An antibody bound to a partly helical surface of mixed polarity must cover hydrophobic side chains while supplying partners for the charged groups that it screens from water. The molybdopterin synthase sulfur carrier subunit from Pseudomonadota posed this problem at a site where acidic residues lay among leucine, valine, proline and phenylalanine. All structures and binding outcomes described here were computed, and none was measured.

Target sequence: MSTKAVTDTVVPASNSNSIKVLFFARLREKMGFSEVNFALSQAVTVADLQVLLGEQYPHFFDLPQPILVAVNQEFAGPEQLIAIGDEVAFFPPVTGG

Starting antibody Fv: VH: QVQLVQSGAEVKKPGASVKVSCKAFGYTFIDHTIHWVRQAPGQGLEWVGWIYPRTGYANYAQKFQGRVTMTRDTSISTAYMELSRLRSDDTAVYYCARRMRLGPGFDIWGQGTMVTVSS VL: DIQMTQSPSSVSASVGDRVTIACRASESVDKMLNWYQQRPGKAPQLLIYAADTLHSGVPSRFSGSGSGTDFTLTINSLQPEDFATYYCQQAHTGPRTFGGGTKLEIK

A model of the two together, with the target as the first chain:
Amino acid sequence: MSTKAVTDTVVPASNSNSIKVLFFARLREKMGFSEVNFALSQAVTVADLQVLLGEQYPHFFDLPQPILVAVNQEFAGPEQLIAIGDEVAFFPPVTGG
Amino acid sequence: QVQLVQSGAEVKKPGASVKVSCKAFGYTFIDHTIHWVRQAPGQGLEWVGWIYPRTGYANYAQKFQGRVTMTRDTSISTAYMELSRLRSDDTAVYYCARRMRLGPGFDIWGQGTMVTVSS
Amino acid sequence: DIQMTQSPSSVSASVGDRVTIACRASESVDKMLNWYQQRPGKAPQLLIYAADTLHSGVPSRFSGSGSGTDFTLTINSLQPEDFATYYCQQAHTGPRTFGGGTKLEIK
């Protein structure tokens, strides 16, 4: 019986750089998890991260729009850069206002 | 018109390498991931991996780890797949395909590149 | 990897017929399943994504259904241009897996 790979994505063999990705409220429920360490080899924008997340976790494309993003607890637009070690949160807008 | 145009057929000997190109037209190349899929003669489709042209980040099927490299040149809107240490069971048509921006499907495919590996 | 099994491997049908093609996943893929059509000598073309969403420009005689492990592609009122091979593809995981194909032949 062959040993199956631990993940379905590339994990860098010699350099393990990552960010923490969080999902809140109904986004967490639809994704099936609340957080993941996501491997990155370089800084990317919020828009780039969403493309990459969709490749590794395709249900990302099923999330109800709009989706709000925070980088290190500050709201971020699509062009905001994300550095290795950052914390990126995805959540739905609050319907109280 | 949105399309992907691939390089021409290649004939290689076992142990060689091949590099297939995939040039994008009619859309913003760096906004969509490019997937590579192959099809051996008379067989089904087999996923090889993907590259995200904006960043160059790539991911490969475990079967091809260590033998495949995906790159791109954003200045000419072209993705590349290089497969090394070829063997006869690598004989196949190799396709590049663009992923939908807002969905999981491959909505645009190149015409395919036949790679034949024979002694 | 998630294995995708298509049945039947081939089907013979006439213009105007209704054809149903099945695809089964070895484990749940939720609704993350795509269907492609491949005419002889041509690249695949996207028909349906996310199990039941018709891709732009695809005729309404094509439809998809299913969730979890069992999926179907239905062609209502088969046309001459529909004779091709059909592939399902799971997109639940990063690595994509295709079914073995179903060849639709003219009777």

Residues were numbered sequentially along each chain. In the starting model, target Glu55 formed salt bridges with VH Arg99 and VL Arg96 and hydrogen bonds with VH Thr33 and His35. CDR-H2 covered target Asp48, Val51 and Leu52, while VL met target Pro58 and His59. Each step was built on and compared with the reference, the best design up to that point.

The first step, VH Gly103Lys, replaced a CDR-H3 glycine that grazed target Phe61. Predicted affinity was essentially unchanged, and the reference was kept. The lysine found no lasting partner, although neighbouring VH Leu102 now rested against Phe61. The position appeared to tolerate a flexible, charged side chain without profiting from it.

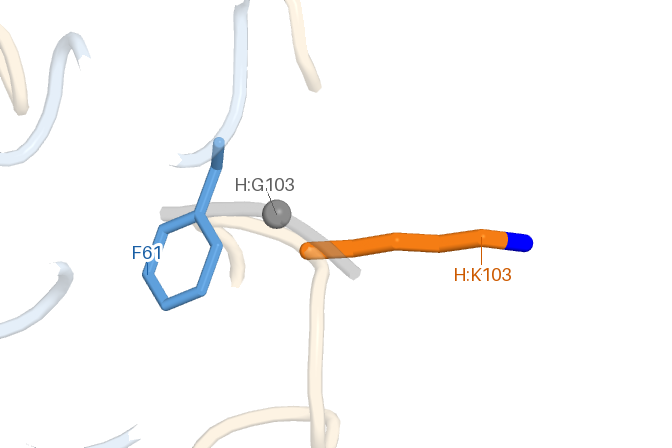
VH Gly103Lys near target Phe61, with the old side chain in gray, the new one in orange and target residues in blue. Each close-up shows one of several predicted models, with close polar atoms joined by dashes; the text counts only contacts that most of the models share.

The next edit, VH Arg54Tyr, replaced a CDR-H2 arginine that lay against target Asp48 and formed a salt bridge with it. The variant was predicted to bind more weakly and was set aside. It could not be placed reliably on the target, so its contacts were unknown, but loss of the charge pair was a plausible cause.

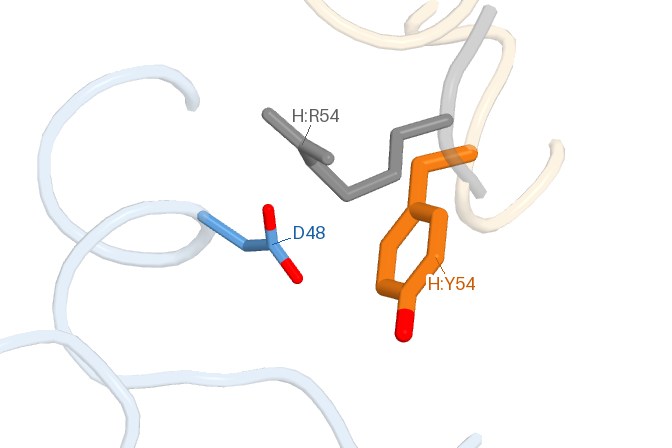
VH Arg54Tyr beside target Asp48.

In CDR-L3, VL Pro95Thr exchanged a proline in marginal contact with target Asp8. Predicted affinity rose, and the variant became the reference. The threonine made no persistent contact, but the antibody shifted on the target. Removing the proline ring may have let the loop settle differently, though no direct interaction explained the gain.

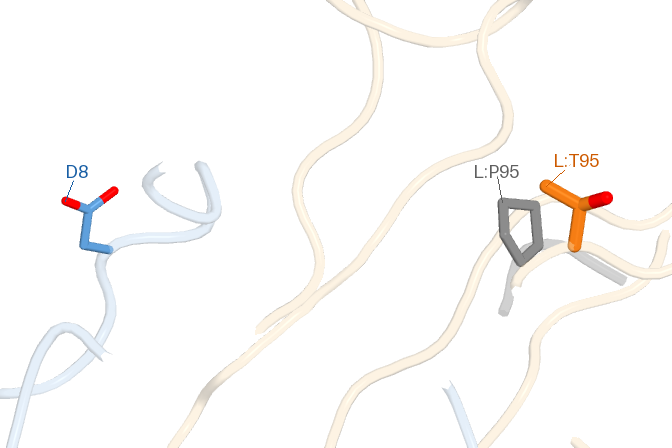
VL Pro95Thr, shown with target Asp8.

VH Arg54Glu returned to the arginine paired with target Asp48. This variant was expected to be a much weaker binder and was discarded. Again no dependable pose emerged. A carboxylate here would probably repel Asp48 as well as forfeit the salt bridge, consistent with a heavier penalty than that for neutral tyrosine.

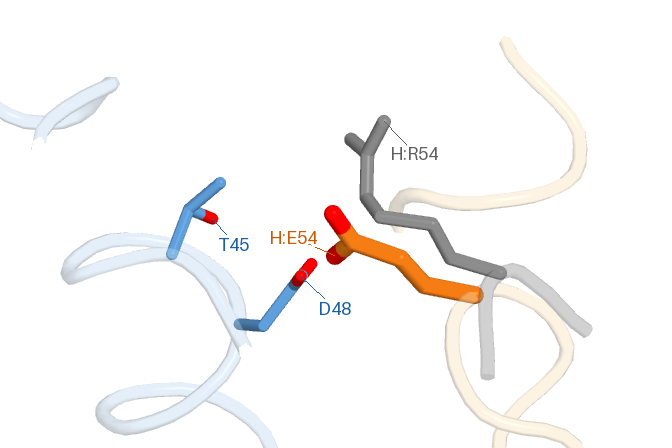
VH Arg54Glu laid onto the earlier design's pose, with target Thr45 and Asp48.

VL Asp30Arg altered a CDR-L1 aspartate that was hydrogen-bonded to target His59 and packed against it. Predicted affinity fell sharply, and the aspartate stayed. The binding geometry was too uncertain to assign contacts. A long cationic side chain may have been poorly accommodated near His59 and the target's Lys30.

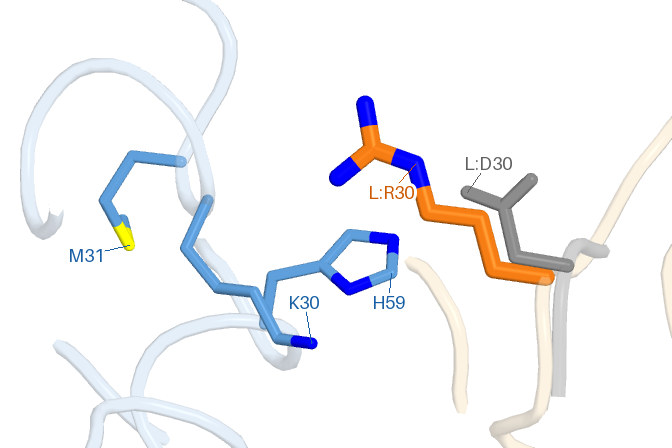
VL Asp30Arg superimposed on the earlier design's pose, with target Lys30, Met31 and His59.

The following step combined VH Trp50His, VH Arg101Ala and VL Gly94Lys. The tryptophan had covered target Leu52 and Glu55, whereas the arginine had only brushed Phe61, and the glycine Glu55 and Gln56. The combination was inferior by the score and was dropped. In a shifted pose, VH His50 reached Glu55 but not Leu52, VL Lys94 lay against Gln56, and VH Arg99 lost its hydrogen bond to the target Val51 backbone. Reduced hydrophobic cover of Leu52 was a possible cause, but the edits could not be judged separately.

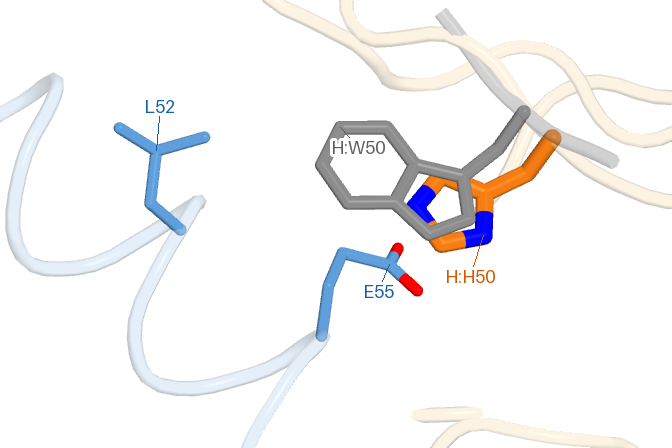
VH Trp50His with target Leu52 and Glu55.

VL Ala91Leu enlarged a CDR-L3 alanine that scarcely reached target Pro58. The variant was predicted to bind more tightly and became the reference. The leucine packed against Pro58 and the pose moved, with VL Gly94 gaining a main-chain hydrogen bond to the backbone of target Gln56 and VL Met32 leaving His59. Better nonpolar contact with the proline ring probably contributed.

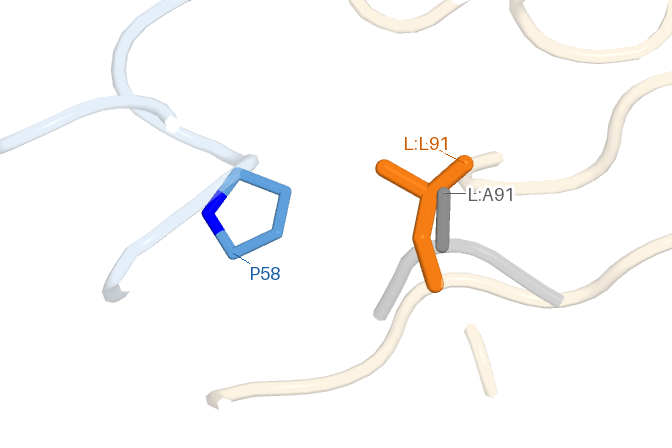
VL Ala91Leu next to target Pro58.

In CDR-H1, VH His35Tyr replaced one of the hydrogen-bonding partners of target Glu55. Predicted affinity fell, so the histidine was retained. Tyrosine still bonded to Glu55 and also packed against it, but VL Leu91 lost Pro58 and VL Gly94 lost its bond to Gln56. The larger ring seemed to preserve the local interaction at the expense of the VL fit.

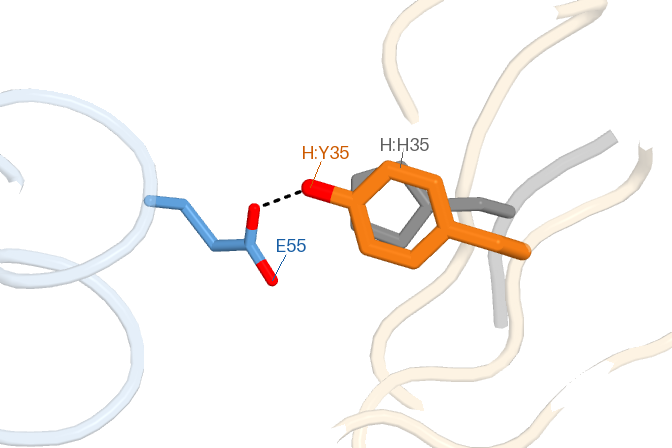
VH His35Tyr beside target Glu55.

VL Asp30Ile put a branched hydrocarbon in place of the aspartate that bonded to and lay against target His59. The variant was about equal by the score, and the reference stood. Isoleucine kept the packing without the hydrogen bond. VL His92 gained a hydrogen bond to His59 and VL Met32 gained contact with His59 and Asp62, while the VL Gly94 bond to Gln56 disappeared. The earlier arginine penalty therefore seemed to reflect its charge or length more than the missing aspartate.

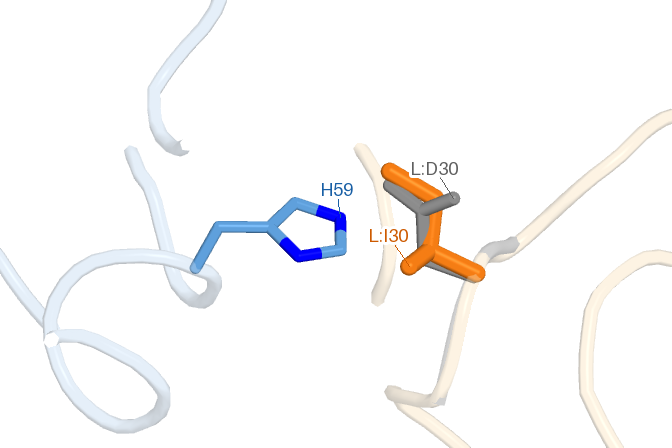
VL Asp30Ile and target His59, with the old binder laid onto the new pose.

VH Gly103Leu revisited the glycine at the edge of target Phe61. The product was expected to be a weaker binder and was not carried forward. Leucine hardly engaged Phe61 either, and VL Met32 regained contact with target His59. These contacts did not explain why leucine was penalized where lysine had been tolerated.

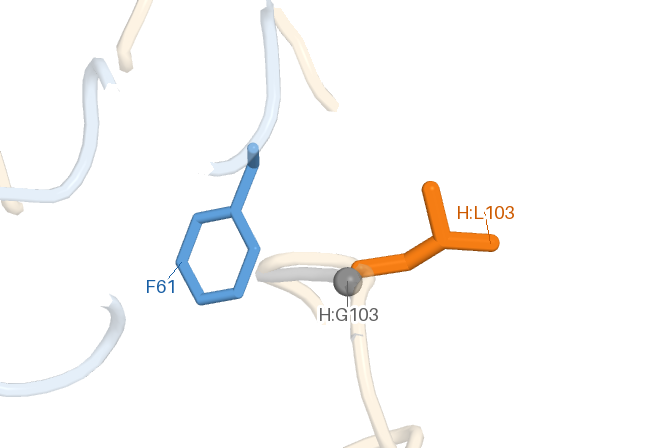
VH Gly103Leu near target Phe61.

At the adjacent position, VH Leu102Gly removed a side chain that now rested on target Gln50. This design was superior by the score and took over as the reference. The glycine only skimmed target Phe61, but VH Thr55 gained packing against Asp48, as did VL Met32 against His59. Hydrogen bonds from VH Arg99 to Val51 and from VL Gly94 to Gln56 were lost. A less bulky, more flexible CDR-H3 may have allowed other loops to seat more favourably.

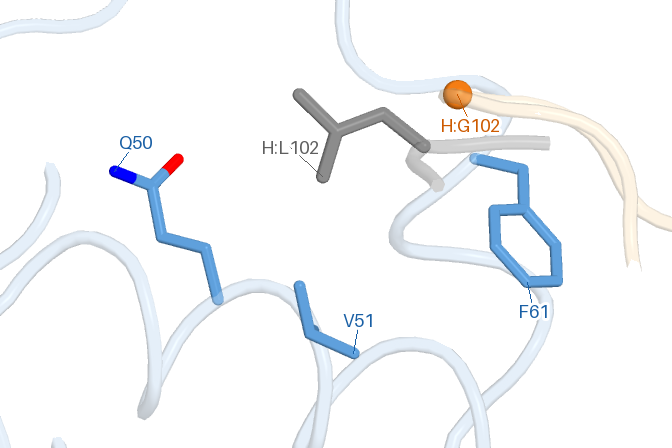
VH Leu102Gly with target Gln50, Val51 and Phe61.

VH Tyr57Ile changed a CDR-H2 tyrosine that by then contacted target Leu40, Ser41, Gln42 and Leu52, with hydrogen bonds to the Ser41 side chain and the Ser41 and Gln42 backbone. Predicted affinity rose, and the edit entered the reference. Isoleucine retained only the packing against Gln42 and Leu52, while the backbone bond between VL Gly94 and target Gln56 returned. A compact aliphatic group may have suited Leu52, and the tyrosine's hydrogen bonds may have offered little advantage over bonds to water.

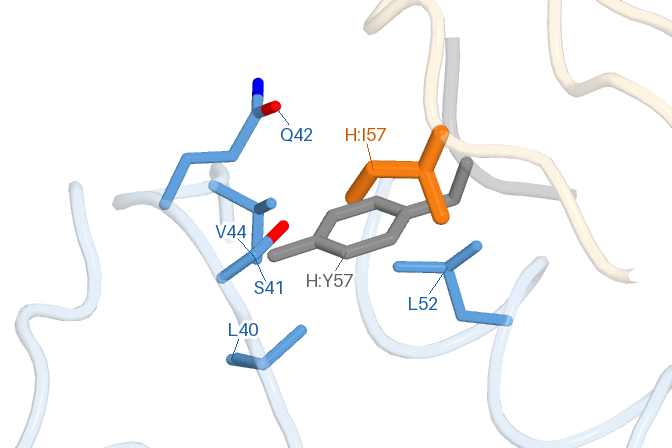
VH Tyr57Ile among target Leu40, Ser41, Gln42, Val44 and Leu52.

VH Gly103Lys, VH Gly105Val and VL Leu91Ala were then introduced together. VH Gly103 had lightly touched target Phe61, VH Gly105 had no regular partner, and VL Leu91 had packed against target Pro58. The variant was predicted to bind more tightly, and all three edits passed into the reference. None of the new side chains made substantial contact. However, VH Pro104 now lay against Pro58, and VL His92 packed against and hydrogen-bonded to target His59. CDR-H3 may have taken over the surface vacated by the leucine, although no single edit could be credited.

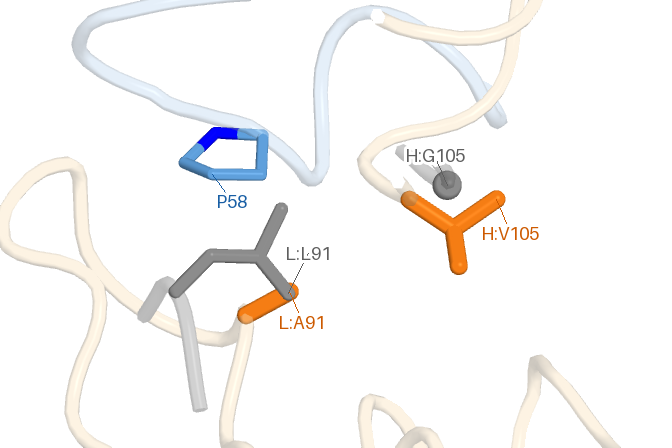
VL Leu91Ala and VH Gly105Val with target Pro58.

VL Asp30Leu again replaced the aspartate that contacted and hydrogen-bonded to target His59. Predicted affinity held level, and the reference was unchanged. Leucine made only glancing contact with His59, which supported the inference that the aspartate's interactions were dispensable.

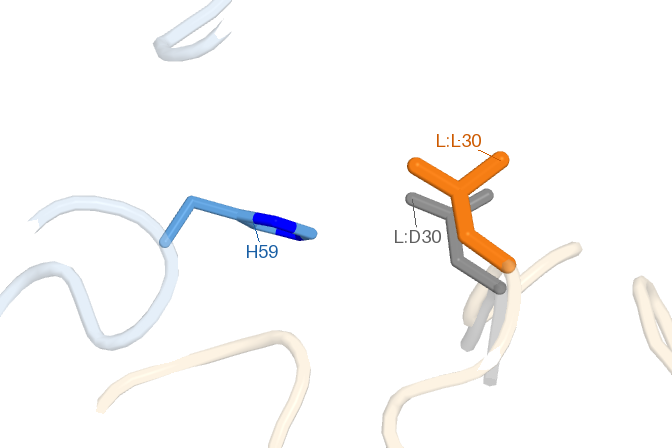
VL Asp30Leu beside target His59.

VL Val29Ile lengthened a CDR-L1 residue with no sustained target contact. The variant was expected to bind about as well as the reference and was not adopted. Isoleucine likewise stayed clear of the target, and the hydrogen bond from VL Asp30 to target His59 was lost at no evident cost.

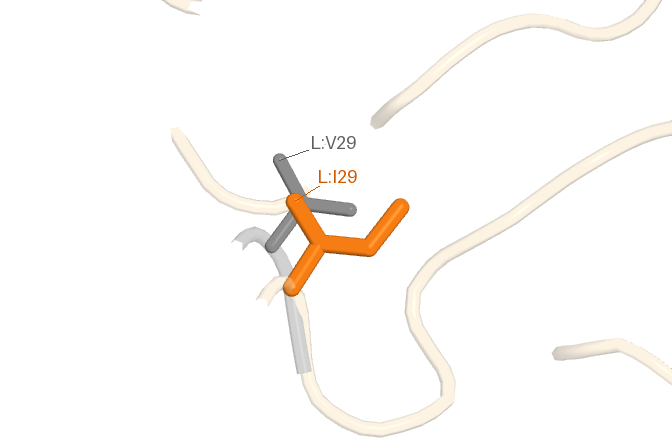
VL Val29Ile, with no target residue near enough to be drawn.

The best design overall was thus the reference established at the thirteenth step, which was far superior to the starting antibody by the score and had a confidently modelled interface. It carried VH Tyr57Ile, Leu102Gly, Gly103Lys and Gly105Val together with VL Pro95Thr, while VL position 91 had returned to alanine.

Final sequence: VH: QVQLVQSGAEVKKPGASVKVSCKAFGYTFIDHTIHWVRQAPGQGLEWVGWIYPRTGIANYAQKFQGRVTMTRDTSISTAYMELSRLRSDDTAVYYCARRMRGKPVFDIWGQGTMVTVSS VL: DIQMTQSPSSVSASVGDRVTIACRASESVDKMLNWYQQRPGKAPQLLIYAADTLHSGVPSRFSGSGSGTDFTLTINSLQPEDFATYYCQQAHTGTRTFGGGTKLEIK

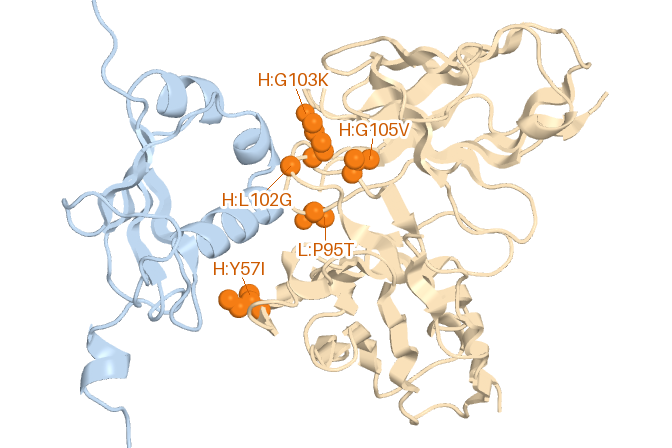
The whole final complex, with the target in pale blue, the binder in pale orange and side chains that differ from the start as orange spheres.

Taken together, the predictions favoured a binder that met the target's acids with cations and hydrogen-bond donors: VH Arg99, Thr33 and His35 and VL Arg96 around Glu55, and VH Arg54 and Tyr52 at Asp48. They favoured aromatic or aliphatic cover for target Leu52 from VH Trp50, Tyr52 and Ile57, and nonpolar contact with target Pro58, ultimately from VH Pro104 and VL Met32. Glycine at VH 102 and threonine at VL 95 were preferred despite making little direct contact. Beside target His59, which VL His92 also engaged, VL position 30 accepted aspartate or an aliphatic residue. The predictions disfavoured arginine there, tyrosine or glutamate at VH 54, tyrosine at VH 35 and leucine at VH 103.